# Reading a minibinder interface on a LytTR family protein

A tyrosine on one of the target's helices marks this binding site, offering both an aromatic face and a hydroxyl group for hydrogen bonding. The target is a LytTR family DNA-binding domain-containing protein from Cytophagales, and the binder is a helical miniprotein of 69 residues. All structures and outcomes here are computed predictions, and none comes from an experiment.

Target sequence: MTIKCMVIDDEPPARALLTSYISKVDDLKIVCQCSNSIEAFSFLQRNAVDLMFLDIQMPGMNGLELIKSLHRGPRIVLTTAFREYASEGFELDVLDYLVKPISFERFLKAIAKYHHYFPKPSTPDNAVATDAFDQAYMFIKVNKDQVKIFLKDILYMESIKDYLKIITEEKSYITYLRLSYMEEKLPEGRFLRVHKSYIVSLGKVKAFRNDTLKIGNAEIPVGRVYRQRFMDVFSPK

Starting binder: SPIPALFDYLVMFALTPQQEYDAAAIAYYVKEGDEEKYKEALNKFLEGLPEEDQKEIIERVEKVYEELQ

That tyrosine is the target's Tyr21. Its helix also carries Pro12, Pro13, Ala14, Ala16, Leu17, Ser20 and Lys24, with Glu11 just before it. Nearby, the loop from Pro101 to Ser103 leads into Phe104. The binder covers this surface with its first two helices and has a Tyr21 of its own.

Mutations always refer to the binder. Each step is compared with the baseline, the best design up to that point.

## An outer loop and the first helix

The first step, E47K, reverses the charge of a loop glutamate that has no lasting contact with the target. The modelled interface is essentially unchanged, and the starting design remains the baseline. Lys47 finds no steady partner either. Some contacts come and go elsewhere, but this position is probably too remote for its charge to matter.

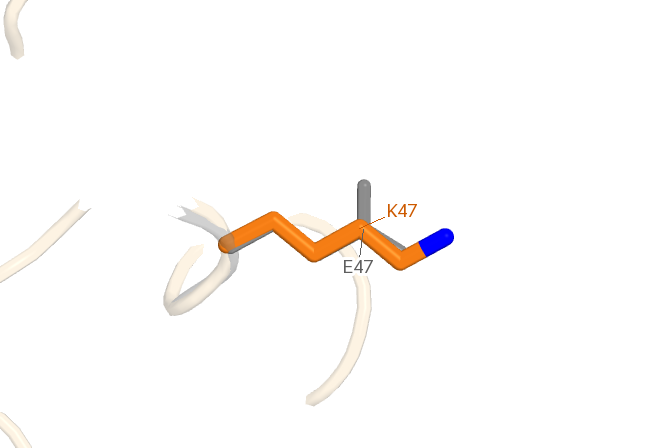
E47K, with no target residue near enough to draw; close-ups show the old side chain in gray, the new one in orange and target residues in blue. Only one of the repeated predictions is pictured each time, with dashes for its possible hydrogen bonds; only those that persist from model to model count as bonds in the text.

D8W replaces a first-helix aspartate that forms a salt bridge with the target's Lys24 and rests against its Phe139. The modelled interface improves greatly, and Trp8 enters the baseline. The indole lies against the target's Tyr21, Lys24 and Phe104. The binder's Phe7 now reaches that tyrosine too, while its Glu20 gains contact with the target's Ser103 and a hydrogen bond to the Phe104 backbone. Burying a broad ring among aromatic groups and a lysine's hydrocarbon stem likely outweighs the lost ion pair.

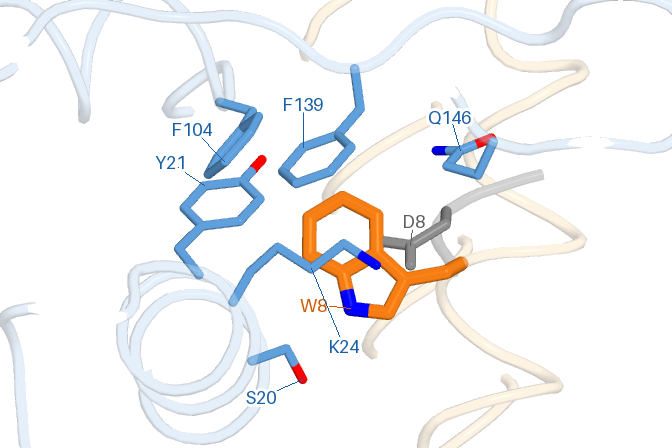
D8W beside the target's Tyr21, Lys24, Phe104 and Phe139.

## Around the target's tyrosine

F7M and E20P come together. The binder's Phe7 covers the target's Leu17, Ser20 and Tyr21. Its Glu20, in the second helix, hydrogen-bonds to that tyrosine and the Phe104 backbone, touches Ser103 and pairs with Lys185, though it lies near the like-charged Glu105. The pair is computed to be strongly unfavorable, and no reliable binding arrangement emerges. Methionine lacks the flat ring, and proline removes the carboxylate and may strain the helix. This step cannot separate those effects.

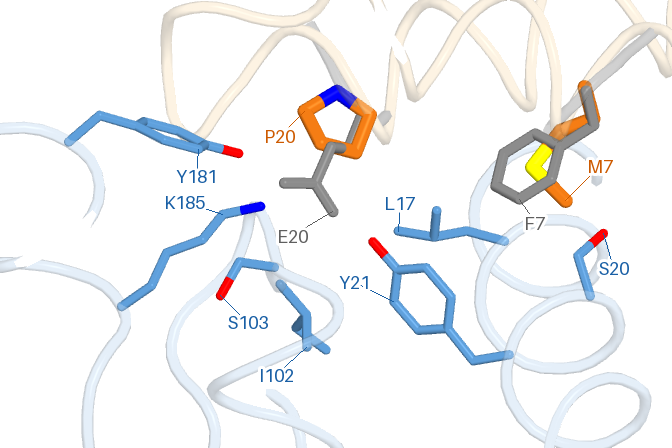
F7M and E20P with the target's Leu17, Ser20, Tyr21 and Ser103.

The next step combines F13A, at a binder residue that only grazes the target's Lys141, with E20K, at the same hydrogen-bonding glutamate. The modelled interface deteriorates sharply, leaving the binder's placement uncertain. Lysine cannot accept hydrogen bonds and could repel the target's Lys185, although losing Phe13 may also contribute.

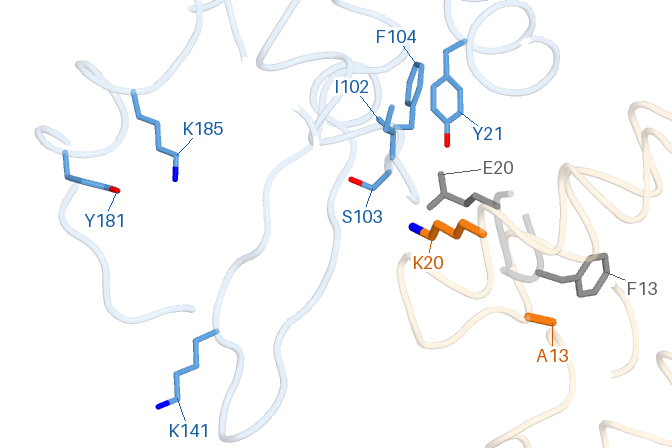
F13A and E20K with the target's Tyr21, Phe104, Lys141 and Lys185.

P17A and E20F alter the binder's Pro17, which sits against the target's Pro101 and Ser103, and again the polar contacts of Glu20. Together they are computed to be highly unfavorable, with no dependable model of the complex. Phenylalanine brings bulk and no hydrogen-bonding group to a polar spot, a plausible but unisolated cause.

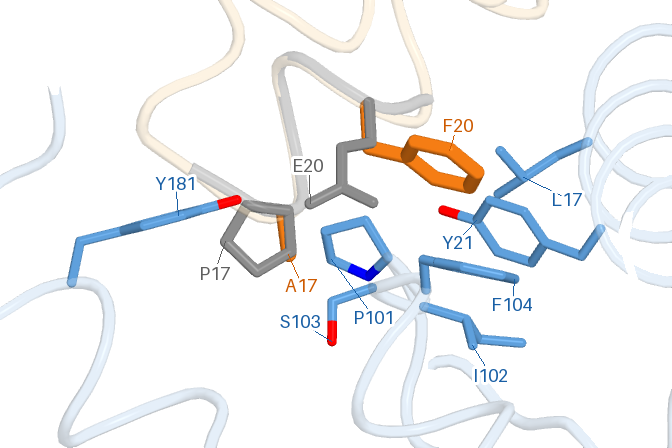
P17A and E20F near the target's Tyr21, Pro101, Ser103 and Phe104.

W8V exchanges the indole lying against the target's Tyr21, Lys24 and Phe104 for a small branched side chain. A large deterioration of the modelled interface follows, and the binder has no well-defined position. Valine is hydrophobic but probably too short to span these residues, and it cannot form the salt bridge that aspartate makes.

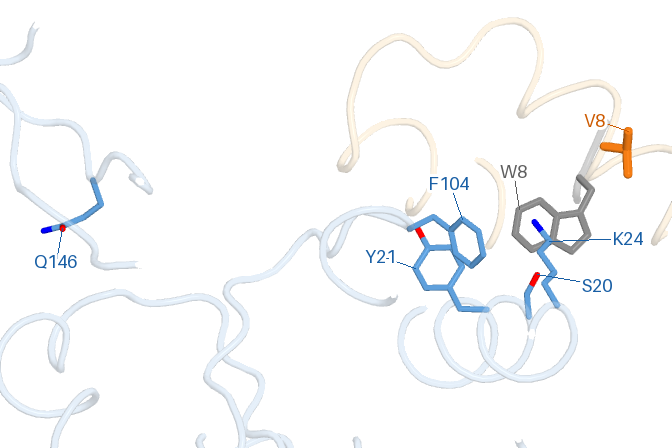
W8V facing the target's Tyr21, Lys24 and Phe104.

## Along both binder helices

P17G removes the binder's proline ring from its place against the target's Pro101 and Ser103. This mutation is computed to be very unfavorable, and the docking becomes uncertain. Glycine offers no side chain to the target's loop, and its flexibility may loosen the start of the second helix.

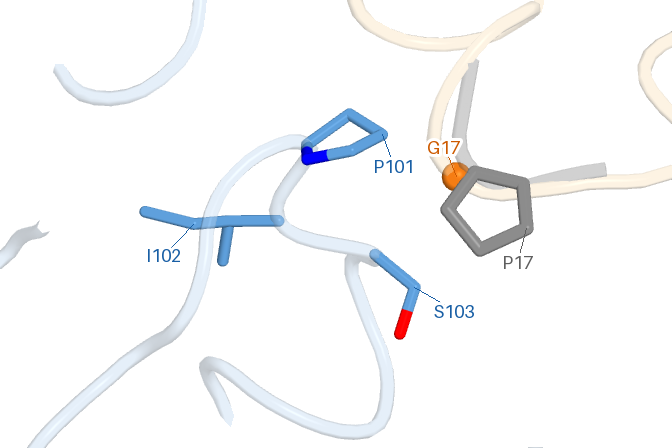
P17G beside the target's Pro101, Ile102 and Ser103.

F13I and Y29K change the binder's Phe13, in faint contact with the target's Lys141, and its Tyr29, which leans on the target's Pro13. The modelled interface deteriorates severely, with no trustworthy placement. Aromatic rings stack well on proline, so losing Tyr29 may matter, but β-branched isoleucine could also disturb the first helix.

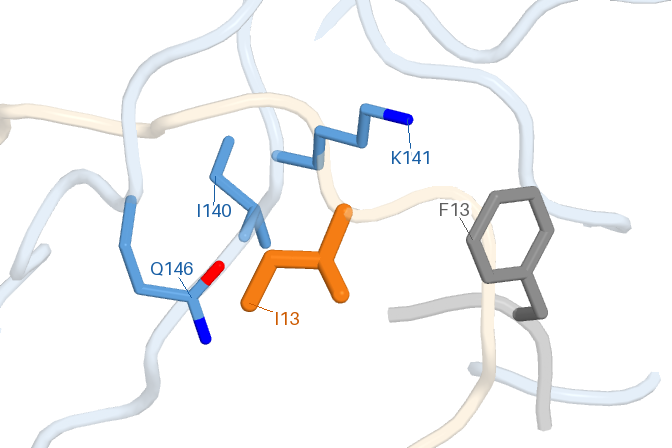
F13I with the target's Ile140, Lys141 and Gln146.

F7M now appears alone, replacing the ring that covers the target's Leu17, Ser20 and Tyr21. It too is computed to be strongly unfavorable and yields no reliable complex. Hydrophobicity alone seems insufficient here: the patch probably suits a rigid, flat ring better than a flexible chain.

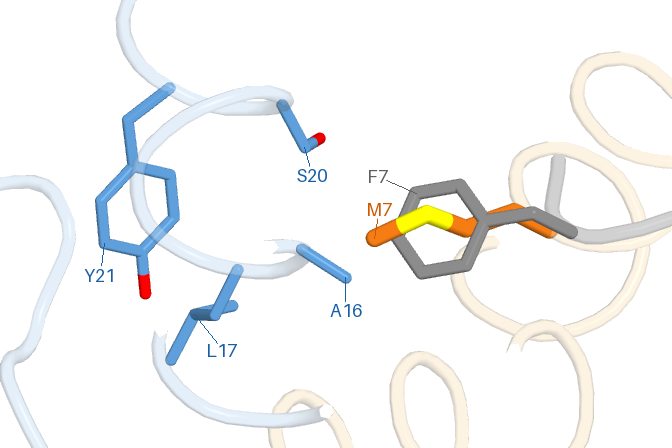
F7M over the target's Ala16, Leu17, Ser20 and Tyr21.

## The surface around Pro101 and Phe104

V11M and P17A change the binder's Val11, which has no steady target contact in the baseline, and its Pro17, beside the target's Pro101 and Ser103. The pair is computed to be favorable, and both mutations join Trp8 in the baseline. Met11 lightly brushes the target's Tyr21 and Phe104, while Ala17 keeps the proline's partners. The longer methionine may fill a gap, and alanine may preserve a compact fit, but neither can be credited alone. The result also points to E20F as the likelier problem in the earlier pairing with P17A.

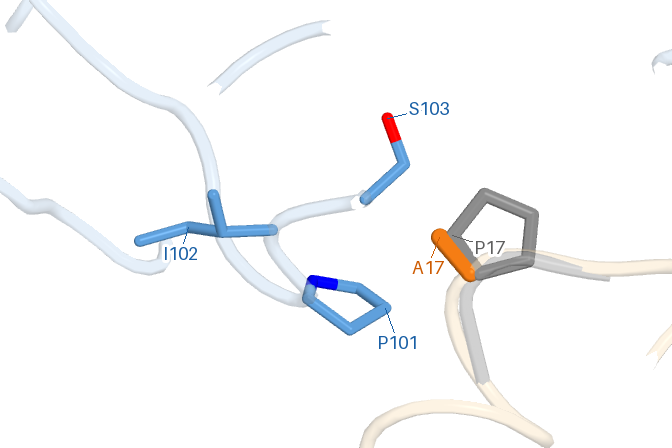
P17A against the target's Pro101, Ile102 and Ser103.

A17Q lengthens the small side chain that meets the target's Pro101 and Ser103. The modelled interface deteriorates greatly. Gln17 retains only Ser103, the binder's Glu20 loses its hydrogen bond to the Phe104 backbone, and the binder's Tyr21 leaves the target's Leu17. Glutamine probably pushes the helix away. Taken with glycine, this suggests that the position needs a side chain, but a compact one.

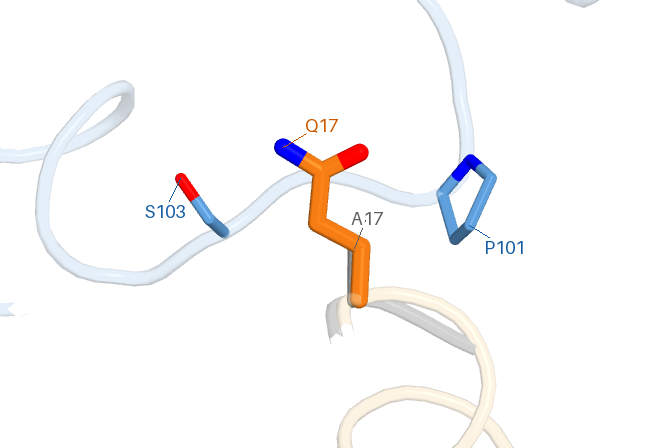
A17Q beside the target's Pro101 and Ser103.

## The connecting loop and the second helix

A14F and L15M fall in the loop between the binder's first two helices, where neither residue has a steady target contact in the baseline. The combination is computed to be highly unfavorable, and the binder's location is unresolved. The contacts do not explain this, though a change in loop shape is possible.

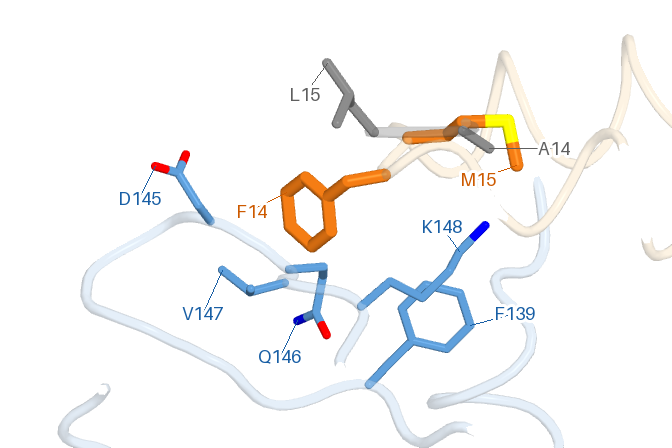
A14F and L15M near the target's Phe139, Asp145, Gln146, Val147 and Lys148.

E20P is paired next with A24Q. The binder's Glu20 still hydrogen-bonds to the target's Tyr21 and Phe104 backbone, and its Ala24 fits against the target's Leu17. Deterioration of the modelled interface is again large, with no credible arrangement of the chains. Proline cannot make the glutamate's bonds, and glutamine may crowd the leucine, so either could be responsible.

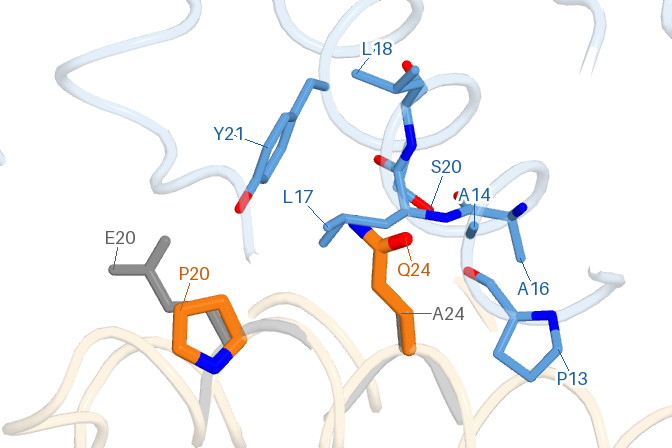
E20P and A24Q with the target's Ala16, Leu17, Ser20 and Tyr21.

## Aromatic contacts across the site

W8D and M11F restore the original aspartate and place a ring one helical turn along. In the baseline, Trp8 lies against the target's Tyr21, Lys24 and Phe104, and Met11 skims that tyrosine and phenylalanine. This step is computed to be unfavorable, and the binder shifts on the target.

Asp8 regains its Lys24 salt bridge and Phe139 contact. Phe11 meets the target's Lys24, Phe104 and Lys185, also forming a backbone hydrogen bond with the last. However, the binder's Phe7 leaves the target's Tyr21, and its Glu20 leaves Ser103. The new ring apparently does not make up for the tryptophan.

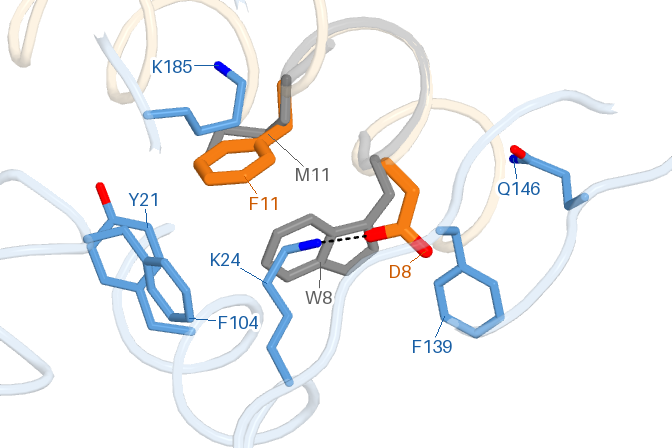
W8D and M11F with the target's Tyr21, Lys24, Phe104, Phe139 and Lys185.

Y21E changes the binder's own tyrosine, which hydrogen-bonds to the target's Glu11 and nestles against Glu11, Pro13, Ala14 and Leu17. The modelled interface deteriorates drastically and no longer has a clear geometry. Glutamate likely does double harm, removing a ring from a nonpolar patch and putting negative charge beside the target's Glu11.

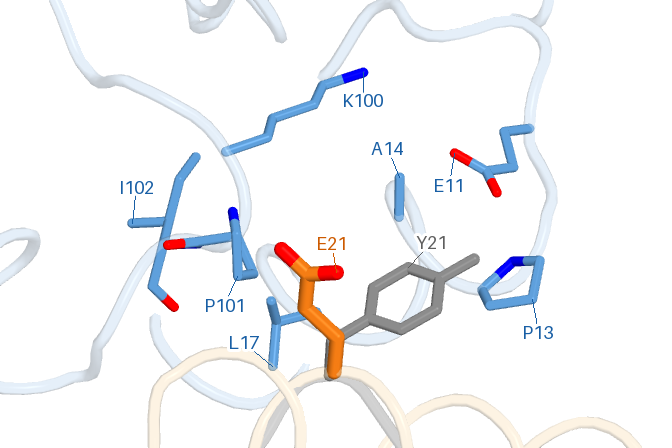
Y21E among the target's Glu11, Pro13, Ala14 and Leu17.

W8F and E20Q are chemically conservative. One shrinks the ring that meets the target's Tyr21, Lys24 and Phe104, and the other neutralizes the glutamate bonded to that tyrosine and the Phe104 backbone. The pair is computed to be very unfavorable, giving no dependable placement. Phenylalanine covers less surface, and an amide is a weaker acceptor than a carboxylate, but their shares are unknown.

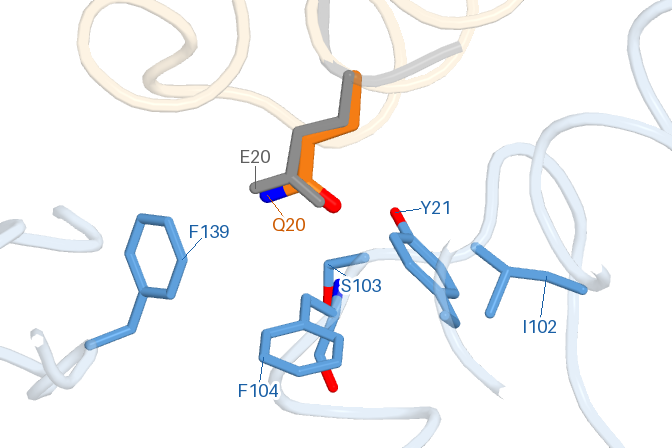
E20Q near the target's Tyr21, Ser103 and Phe104.

W8Y puts a phenol in place of the indole spanning the target's Tyr21, Lys24 and Phe104. The modelled interface deteriorates steeply, and the binder's position cannot be established. Since neither valine nor tyrosine substitutes, the indole's size and shape probably matter beyond simply being hydrophobic or aromatic.

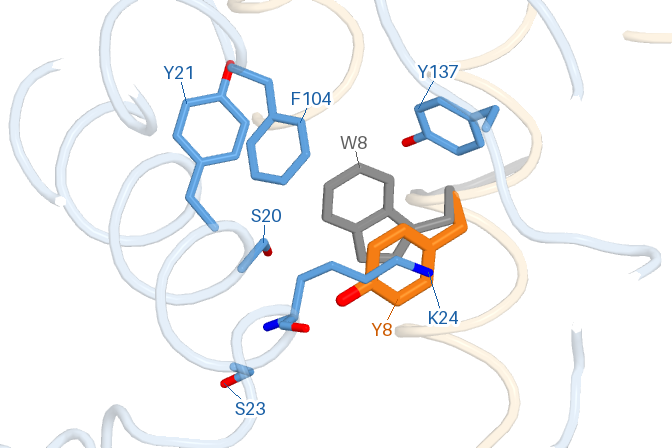
W8Y facing the target's Tyr21, Lys24 and Phe104.

## The interface as a whole

The best design carries D8W, V11M and P17A. Its interface is confidently modelled, and its predicted binding is much better than that of the start.

Final binder: SPIPALFWYLMMFALTAQQEYDAAAIAYYVKEGDEEKYKEALNKFLEGLPEEDQKEIIERVEKVYEELQ

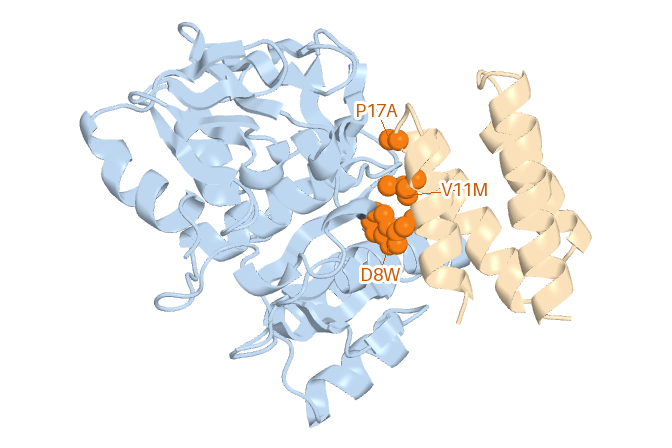
The final complex, with the target in pale blue, the binder in pale orange and the side chains that differ from the start as orange spheres.

On the binder's first helix, the predictions favor tryptophan at position 8, against the target's Tyr21, Lys24 and Phe104, and phenylalanine at 7, over Leu17, Ser20 and Tyr21. Methionine suits position 11, although its separate contribution is unknown.

On the second helix, they favor compact alanine or proline at 17, beside the target's Pro101 and Ser103, and tyrosine at 21, bonded to the target's Glu11. Glutamate at 20 appears important for bonding to the target's Tyr21 and Phe104 backbone, though it is only ever replaced alongside another mutation. The binder's Ala24, Ala25, Tyr28 and Tyr29 complete the cover over the target's helix from Pro12 to Leu17.

The predictions argue against smaller side chains at 8, methionine at 7, glycine or glutamine at 17, and negative charge at 21. They also suggest caution with binder positions 13 to 15, where paired mutations are computed to be unfavorable despite little direct contact with the target.